User: How does a binder grip a long, greasy helical face with charged residues along its edges? That is the problem posed by this site on a phage associated protein from Streptococcus.

Target sequence: MDLKNRLKELRQEKKLTQQELADEMGVAKLTILRWEKGDRQIKPEKAQQLAEYFGVSVGDLLGYESNPLERLESFVDELKEHKDLLGVLDWYTVFDLANDILAIASVEKARWLERLDAGEIDS

Starting minibinder: SEEAKRKMSEAKVVFEAAAEKARKPDATEEEEDALEKAAKDYGQAAINFFNAIIAAGGKDPSPDDKLDFLEAMLEAKLDSDRLDMKRKIRNR

Here is the predicted structure of the unmutated complex.
């Protein structure tokens, strides 16, 4: 895992010690320490549990959401790879899909700007 | 309709040229404003294309046309958001 995850940041926002979070997640304190340092991979099941506990997405927890624009670019590229699937969607469904994606992007941009204004990211 | 599709393609060319200029670190405010306008025009041209297909009897467009529409909507949004975020960072 090359990206720095947000576990330490999220834990500190809730004012939890590493031991308190470990107790909540049913793991050893050393496991929390290693996850926060990036020395140990957070497996998908535990990543989901942590994301639910902190009220964030798994991508946010794991640091994949450091730039919402890069995620939107990736999604556009993915659509190009699956053009034949677009063939089975009617035209109104394609229109609704576009608008749903735009709405999600707008929400994520607003969240990113709130974090920037709060001094939580450097971008 | 072919007219609306042609207009979407023309708006794409203008948008891509404006986006290339506005991506430079030293882009002028005028170049950024041009991108903002070009992105709005490109997104609107995509909506006009959607509506033109409906007005022509609603024949299901090709997968290529569906992709072109989605690309227009999403790329216009992407560069508009990139510009908005750049301006918010600058104004901190």
């Amino acid at each position: 895992m090359d990206l720095k995850n947000r576990l330490k940041e999220l834990r500190q926002e809730k004012k939890l010690t590493q031991q308190e979070l470990a107790d909540e997640m049913g793991v050893a304190k050393l496991t929390i320490l290693r996850w926060e340092k990036g020395d140990r991979q957070i497996k998908p099941e535990k990543a989901q549990q942590l994301a639910e506990y902190f009220g964030v997405s798994v991508g946010d927890l794991l640091g994949y959401e450091s730039n919402p624009l890069e995620r939107l670019e990736s999604f556009v590229d993915e659509l190009k790879e699956h053009k034949d699937l677009l063939g089975v969607l009617d035209w109104y469904t394609v229109f609704d899909l576009a608008n749903d994606i735009l709405a999600i992007a707008s929400v994520e941009k607003a969240r990113w700007l709130e974090r920037l204004d709060a001094g939580e990211i450097d971008s | 309709s072919e007219e609306a599709k042609r207009k979407m393609s023309e708006a794409k060319v203008v948008f891509e040229a404006a986006a290339e200029k506005a991506r430079k670190p030293d882009a002028t405010e005028e170049e950024e404003d041009a991108l903002e306008k070009a992105a709005k025009d490109y997104g609107q041209a995509a909506i006009n294309f959607f509506n033109a297909i409906i007005a022509a009897g609603g024949k299901d467009p090709s997968p290529d046309d569906k992709l072109d529409f989605l690309e227009a909507m999403l790329e216009a949004k992407l560069d508009s958001d990139r510009l908005d975020m750049k301006r918010k960072i600058r104004n901190r």

Advisor: It has to cover the nonpolar surface while giving nearby polar groups suitable partners. This 92-residue binder lays its third helix along the site, with its second helix against the target's aromatic Trp91, Tyr92 and Phe95. All structures and outcomes here are computed predictions, not measurements. Each variant is compared with the template, the best design so far.

User: Binder Leu67 touches target Leu79, Lys80 and Leu86, and binder Met73 touches target Ala98 and Leu102. Which way does affinity shift with phenylalanine in place of Leu67 and tryptophan in place of Met73?

Advisor: Neither way; predicted affinity is about unchanged, so the template stays. Phe67 additionally reaches target Lys83, while Trp73 leaves target Ala98 and hydrogen-bonds to Asn99. Gains and losses may offset each other.

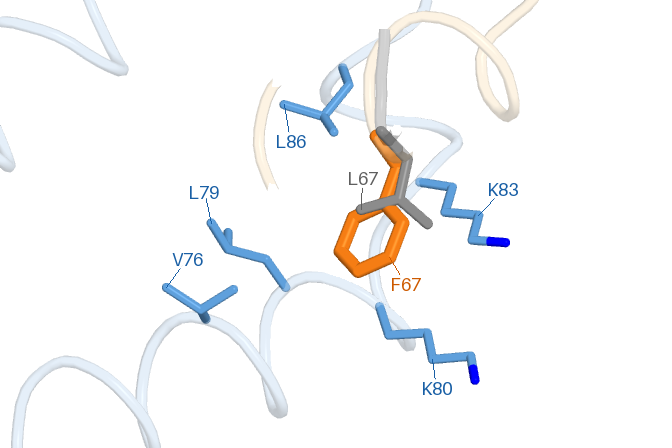
Phenylalanine (orange) in place of Leu67 (gray), with target Leu79, Lys80, Lys83 and Leu86 (blue). Throughout, dashed lines are the polar contacts of just the one model drawn; the text goes by what most predictions agree on, which may be fewer bonds.

User: Binder Phe50 rests against target Trp91, Tyr92 and Phe95. Is tyrosine in its place likely to hurt the interaction?

Advisor: No, the modelled interaction stays about the same. Tyr50 keeps those neighbours and the backbone hydrogen bond to target Trp91, so the hydroxyl seems to add little.

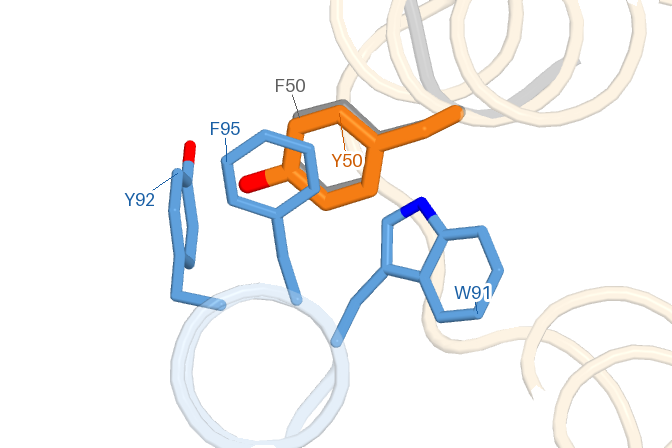
Tyrosine in place of Phe50, with target Trp91, Tyr92 and Phe95.

User: Binder Ile89, late in the third helix, touches target Trp112 and Ser123. Is binding better with valine in its place?

Advisor: No, it is predicted to be about the same. Val89 keeps both partners and meets target Leu116, so a smaller branched side chain apparently suffices.

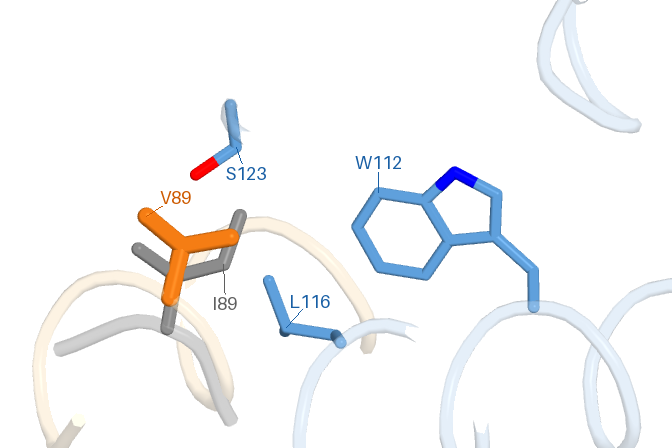
Valine in place of Ile89, with target Trp112, Leu116 and Ser123.

User: Binder Glu71 forms a salt bridge with target Lys80, and binder Glu75 grazes target Val76. Tighter or looser with leucine in place of Glu71 and aspartate in place of Glu75?

Advisor: Neither, in the prediction. Leu71 lies against target Lys80, and Asp75 remains peripheral. Nonpolar contact may compensate for the lost charge pair.

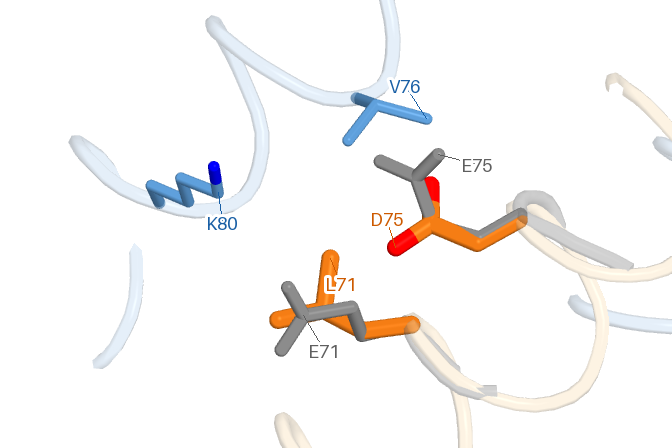
Leucine in place of Glu71 and aspartate in place of Glu75, with target Val76 and Lys80.

User: Binder Lys88, in the third helix, leans on target Leu113. Predict how affinity moves with histidine in its place.

Advisor: Upward; predicted affinity rises, and this variant becomes the template. His88 retains target Leu113 and hydrogen-bonds to Asp117, although binder Ile89 loses target Trp112. The compact ring probably presents a donor to the carboxylate more reliably than flexible lysine does.

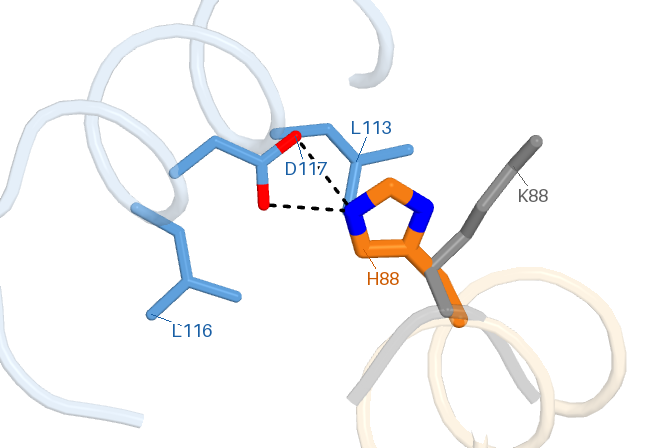
Histidine in place of Lys88, with target Leu113, Leu116 and Asp117.

User: Binder Met85 sits among target Pro68, Leu69, Lys109 and Trp112. Would isoleucine in its place harm the interaction?

Advisor: No, computed binding stays much the same, and the template keeps methionine. Ile85 loses target Pro68 but holds the others, suggesting that contact is dispensable.

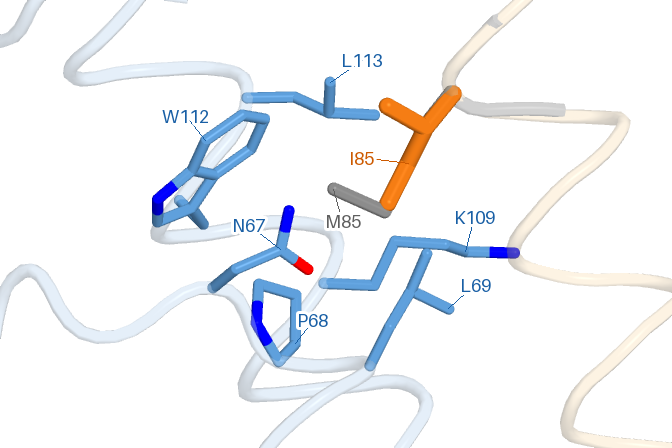
Isoleucine in place of Met85, with target Pro68, Leu69, Lys109 and Trp112.

User: Binder Pro61, in the loop before the third helix, touches target Trp91, while binder His88 engages target Leu113 and Asp117. Does binding improve with isoleucine in place of Pro61 and lysine in place of His88?

Advisor: No, it is predicted to be worse. Ile61 still touches target Trp91, but Lys88 lacks the hydrogen bond to target Asp117. Undoing the histidine gain is the likely cause, though Ile61 may contribute.

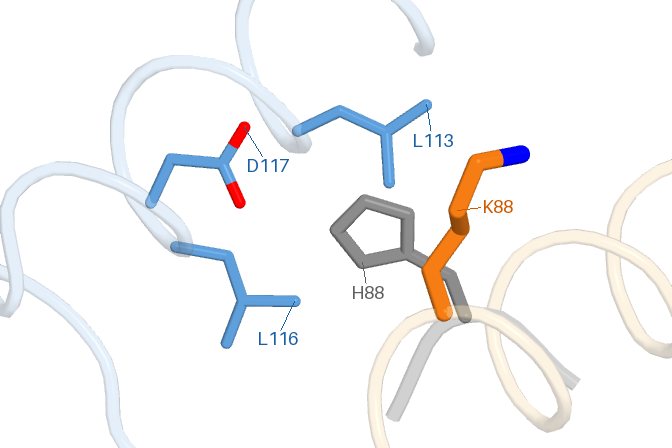
Lysine in place of His88, with target Leu113, Leu116 and Asp117.

User: The binder's terminal Arg92 rests on target Leu116. Tighter or looser with leucine in its place?

Advisor: Neither, really, as modelled. Leu92 touches the same residue, so the positive charge appears unnecessary here.

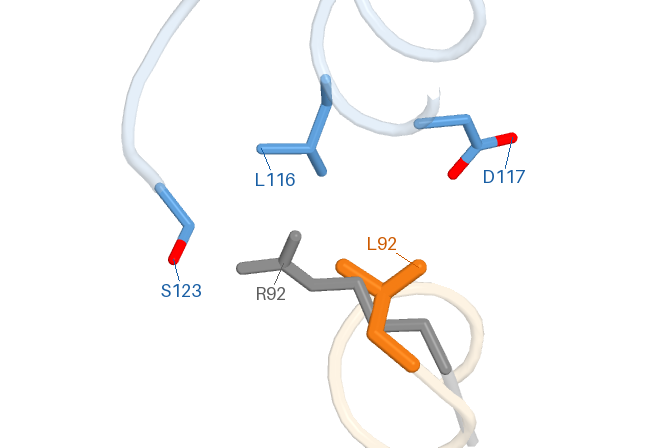
Leucine in place of Arg92, with target Leu116, Asp117 and Ser123.

User: In this template, binder Pro61 touches target Trp91, and binder Glu75 pairs with target Lys80. Where does affinity go with lysine in place of Pro61 and leucine in place of Glu75?

Advisor: Upward, by prediction, and both substitutions enter the template. Leu75 trades the salt bridge for nonpolar contact with target Val76, while Lys61 only brushes target Gly87.

Target Trp91 also changes partners. It gains contact with binder Asp60 and Asp65, loses Phe49 and Ile54, and hydrogen-bonds to the backbone of Asp60 instead of Phe50. Either this rearrangement or the new leucine could explain the gain; the variant cannot separate them.

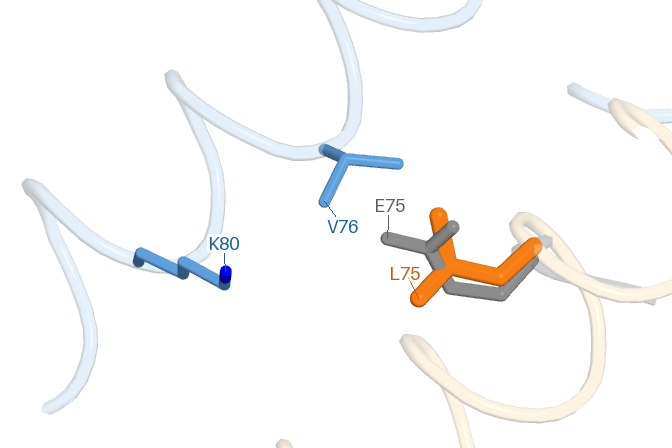
Leucine in place of Glu75, with target Val76 and Lys80.

User: Binder Lys66 lies against target Leu86, Trp91 and Val94 and hydrogen-bonds to the target backbone at Leu86, Gly87 and Leu89. Binder Phe69 touches target Trp91, Val94, Phe95 and Ala98. Is valine in place of Lys66, with isoleucine in place of Phe69, likely to hurt?

Advisor: Yes, predicted binding is far worse. Val66 keeps the nonpolar contacts but cannot make those hydrogen bonds, and Ile69 reaches only target Trp91. Binder Lys61 takes over bonding to target Gly87 and Leu89, while binder Asp60 lets go of target Trp91. Either substitution, or both, could be responsible.

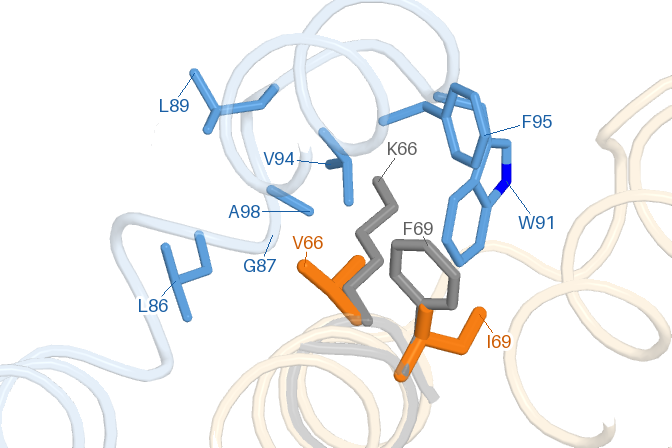
Valine in place of Lys66 and isoleucine in place of Phe69, with target Leu86, Gly87, Leu89, Trp91 and Phe95.

User: Binder Phe15, in the first helix, makes no consistent contact with the target. Is binding better with methionine in its place?

Advisor: Yes, it is predicted to be better, and Met15 joins the template. It has no lasting target contact either. Binder Lys66 loses its hydrogen bond to target Leu86, and binder Leu75 loses target Val76, so the contacts do not explain the gain.

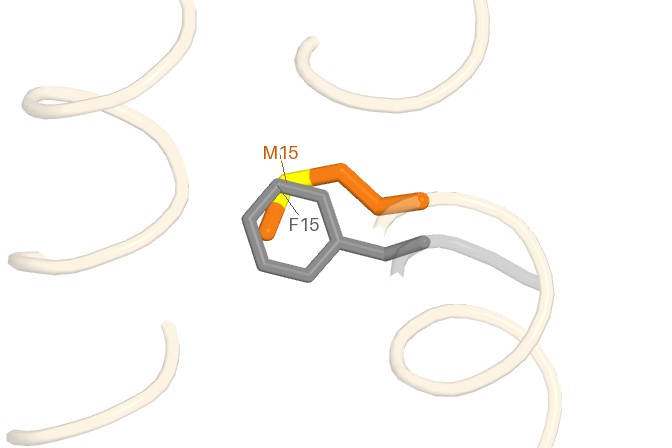
Methionine in place of Phe15, with no target residue close enough to draw.

User: Binder Leu74, midway along the third helix, nestles against target Phe75, Val76 and Ile101. Tighter or looser with tyrosine in its place?

Advisor: Much looser, in the prediction. Tyr74 keeps those neighbours and also reaches target Leu79, Ala98 and Leu102. More contact need not mean better fit: a rigid ring with a polar hydroxyl probably suits this greasy patch poorly.

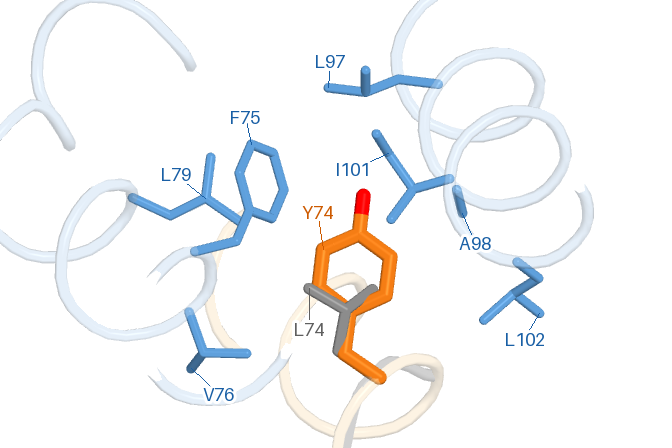
Tyrosine in place of Leu74, with target Phe75, Val76, Leu79, Ala98, Ile101 and Leu102.

User: Binder Met85 still touches target Pro68, Leu69, Lys109 and Trp112. On the current template, which way does isoleucine in its place move affinity?

Advisor: Neither way; expected affinity is about unchanged. Again only target Pro68 drops away, so the tolerance seems to hold in both backgrounds.

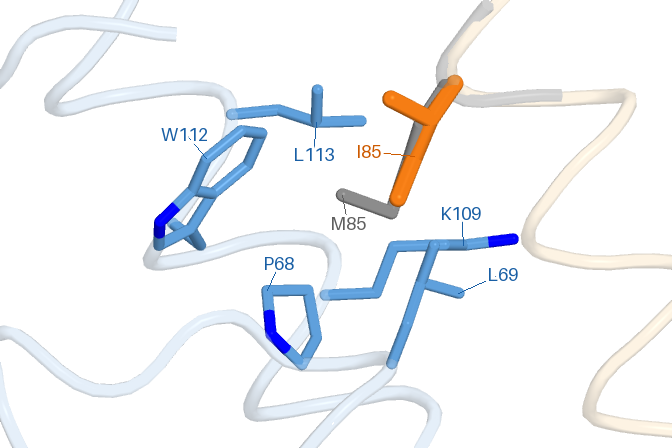
Isoleucine in place of Met85, with target Pro68, Leu69, Lys109 and Trp112.

User: Returning to binder Leu74, beside target Phe75, Val76 and Ile101, is tryptophan in its place likely to hurt?

Advisor: Yes, modelled binding is worse. Trp74 gains target Leu79, Ala98 and Leu102 but loses Phe75. Both aromatics fall short of leucine, which suggests a shape mismatch. Size alone seems insufficient as an explanation, since the smaller tyrosine costs more.

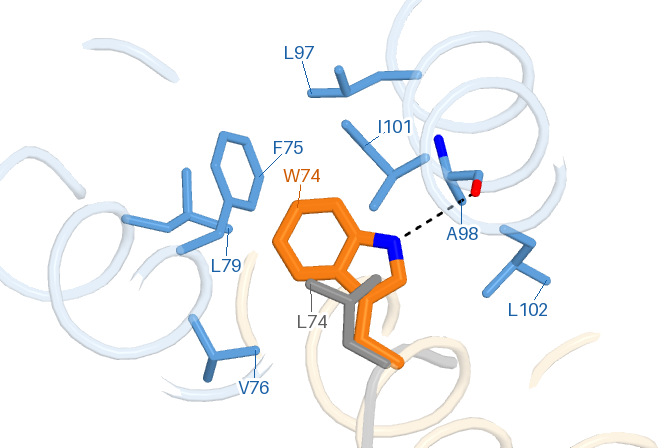
Tryptophan in place of Leu74, with target Phe75, Val76, Leu79, Ala98, Ile101 and Leu102.

User: Binder Asp60 and Asp65 both touch target Trp91, and the Asp60 backbone hydrogen-bonds to it. Does binding improve with asparagine in place of Asp60 and isoleucine in place of Asp65?

Advisor: No, it is computed to be about the same. Asn60 keeps only the backbone bond, and Ile65 rests against target Trp91. Neither negative charge appears essential beside that uncharged ring.

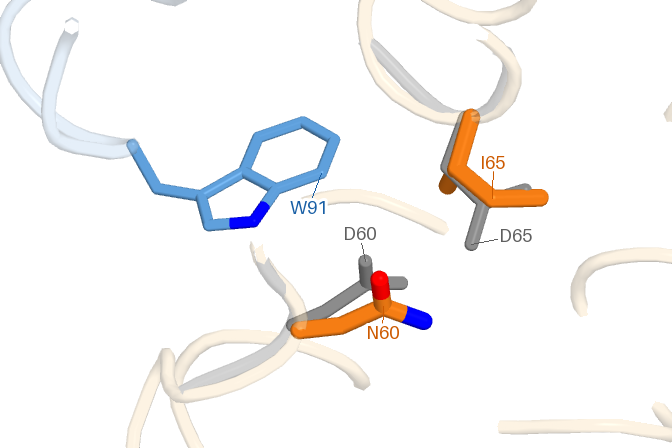
Asparagine in place of Asp60 and isoleucine in place of Asp65, with target Trp91.

User: Binder Lys66 now hydrogen-bonds to the target backbone at Gly87 and Leu89 while touching Leu86, Trp91 and Val94. Tighter or looser with tryptophan in its place?

Advisor: Far looser, by prediction. Trp66 contacts target Gly87, Leu89, Asp90, Trp91 and Val94, but the hydrogen bonds vanish, as they do with valine. Lysine probably fits because its slender chain crosses nonpolar surface and delivers an amino group to backbone carbonyls.

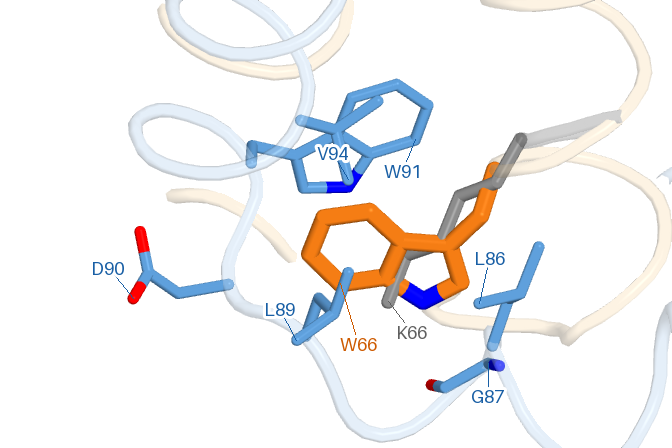
Tryptophan in place of Lys66, with target Leu86, Gly87, Leu89, Asp90, Trp91 and Val94.

User: Binder Phe50 still meets target Trp91, Tyr92 and Phe95. Predict the shift in affinity with leucine in its place.

Advisor: Little or none is predicted, so phenylalanine stays. Leu50 loses target Tyr92 but keeps Trp91 and Phe95. Together with the tyrosine variant, this suggests that hydrophobic bulk is enough here, with or without a ring.

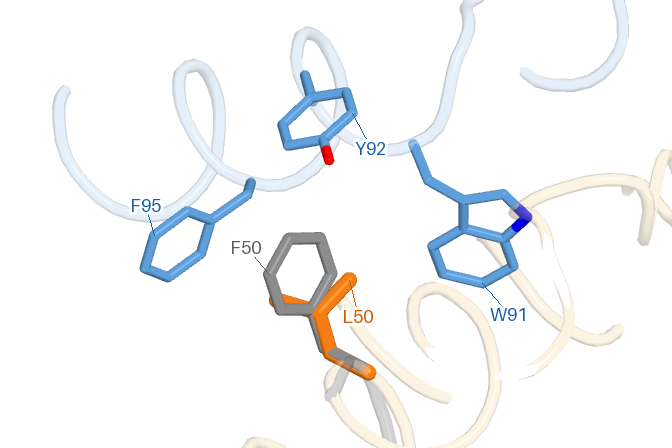
Leucine in place of Phe50, with target Trp91, Tyr92 and Phe95.

User: Which design is best overall?

Advisor: The one with methionine in place of Phe15, lysine in place of Pro61, leucine in place of Glu75 and histidine in place of Lys88. Its predicted binding is far better than the starting design's, and its interface is modelled with confidence.

Final sequence: SEEAKRKMSEAKVVMEAAAEKARKPDATEEEEDALEKAAKDYGQAAINFFNAIIAAGGKDKSPDDKLDFLEAMLLAKLDSDRLDMKRHIRNR

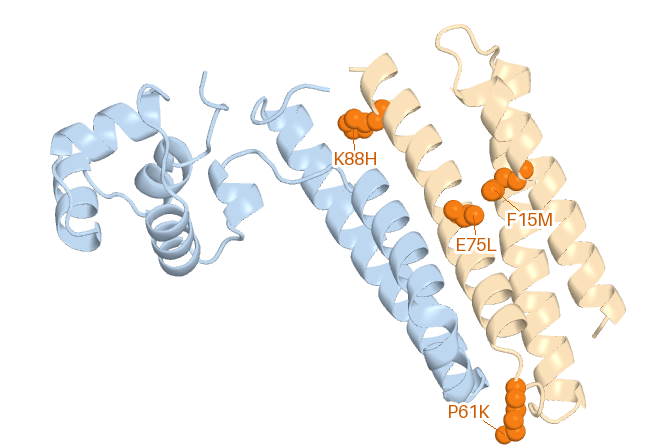
The final complex, with the target pale blue, the binder pale orange and side chains that differ from the start as orange spheres.

User: What does this target want from a binder?

Advisor: The predictions favor a long helix whose nonpolar face, including Leu67, Phe69, Leu70, Leu74, Leu78 and Met85, covers the greasy stripe, while binder Phe50, Ile53 and Ile54 cover the aromatic patch around target Trp91. Along the edges, binder Asp64, Glu71 and Arg82 pair with target Lys83, Lys80 and Glu73 respectively, and binder Asp81 and Asp84 with target Lys109, though no variant isolates these salt bridges.

The clearest preferences on the binder are lysine at 66 to reach the target backbone, leucine at 74 to fit the central patch, and histidine at 88 to bond with target Asp117. Lys61 and Leu75 are favored as a pair, and Met15 for reasons that remain unclear. Binder positions 50, 85, 89 and 92 tolerate the alternatives tried. The predictions argue against large aromatics at 66 or 74, and against shortening Lys66 and Phe69 together.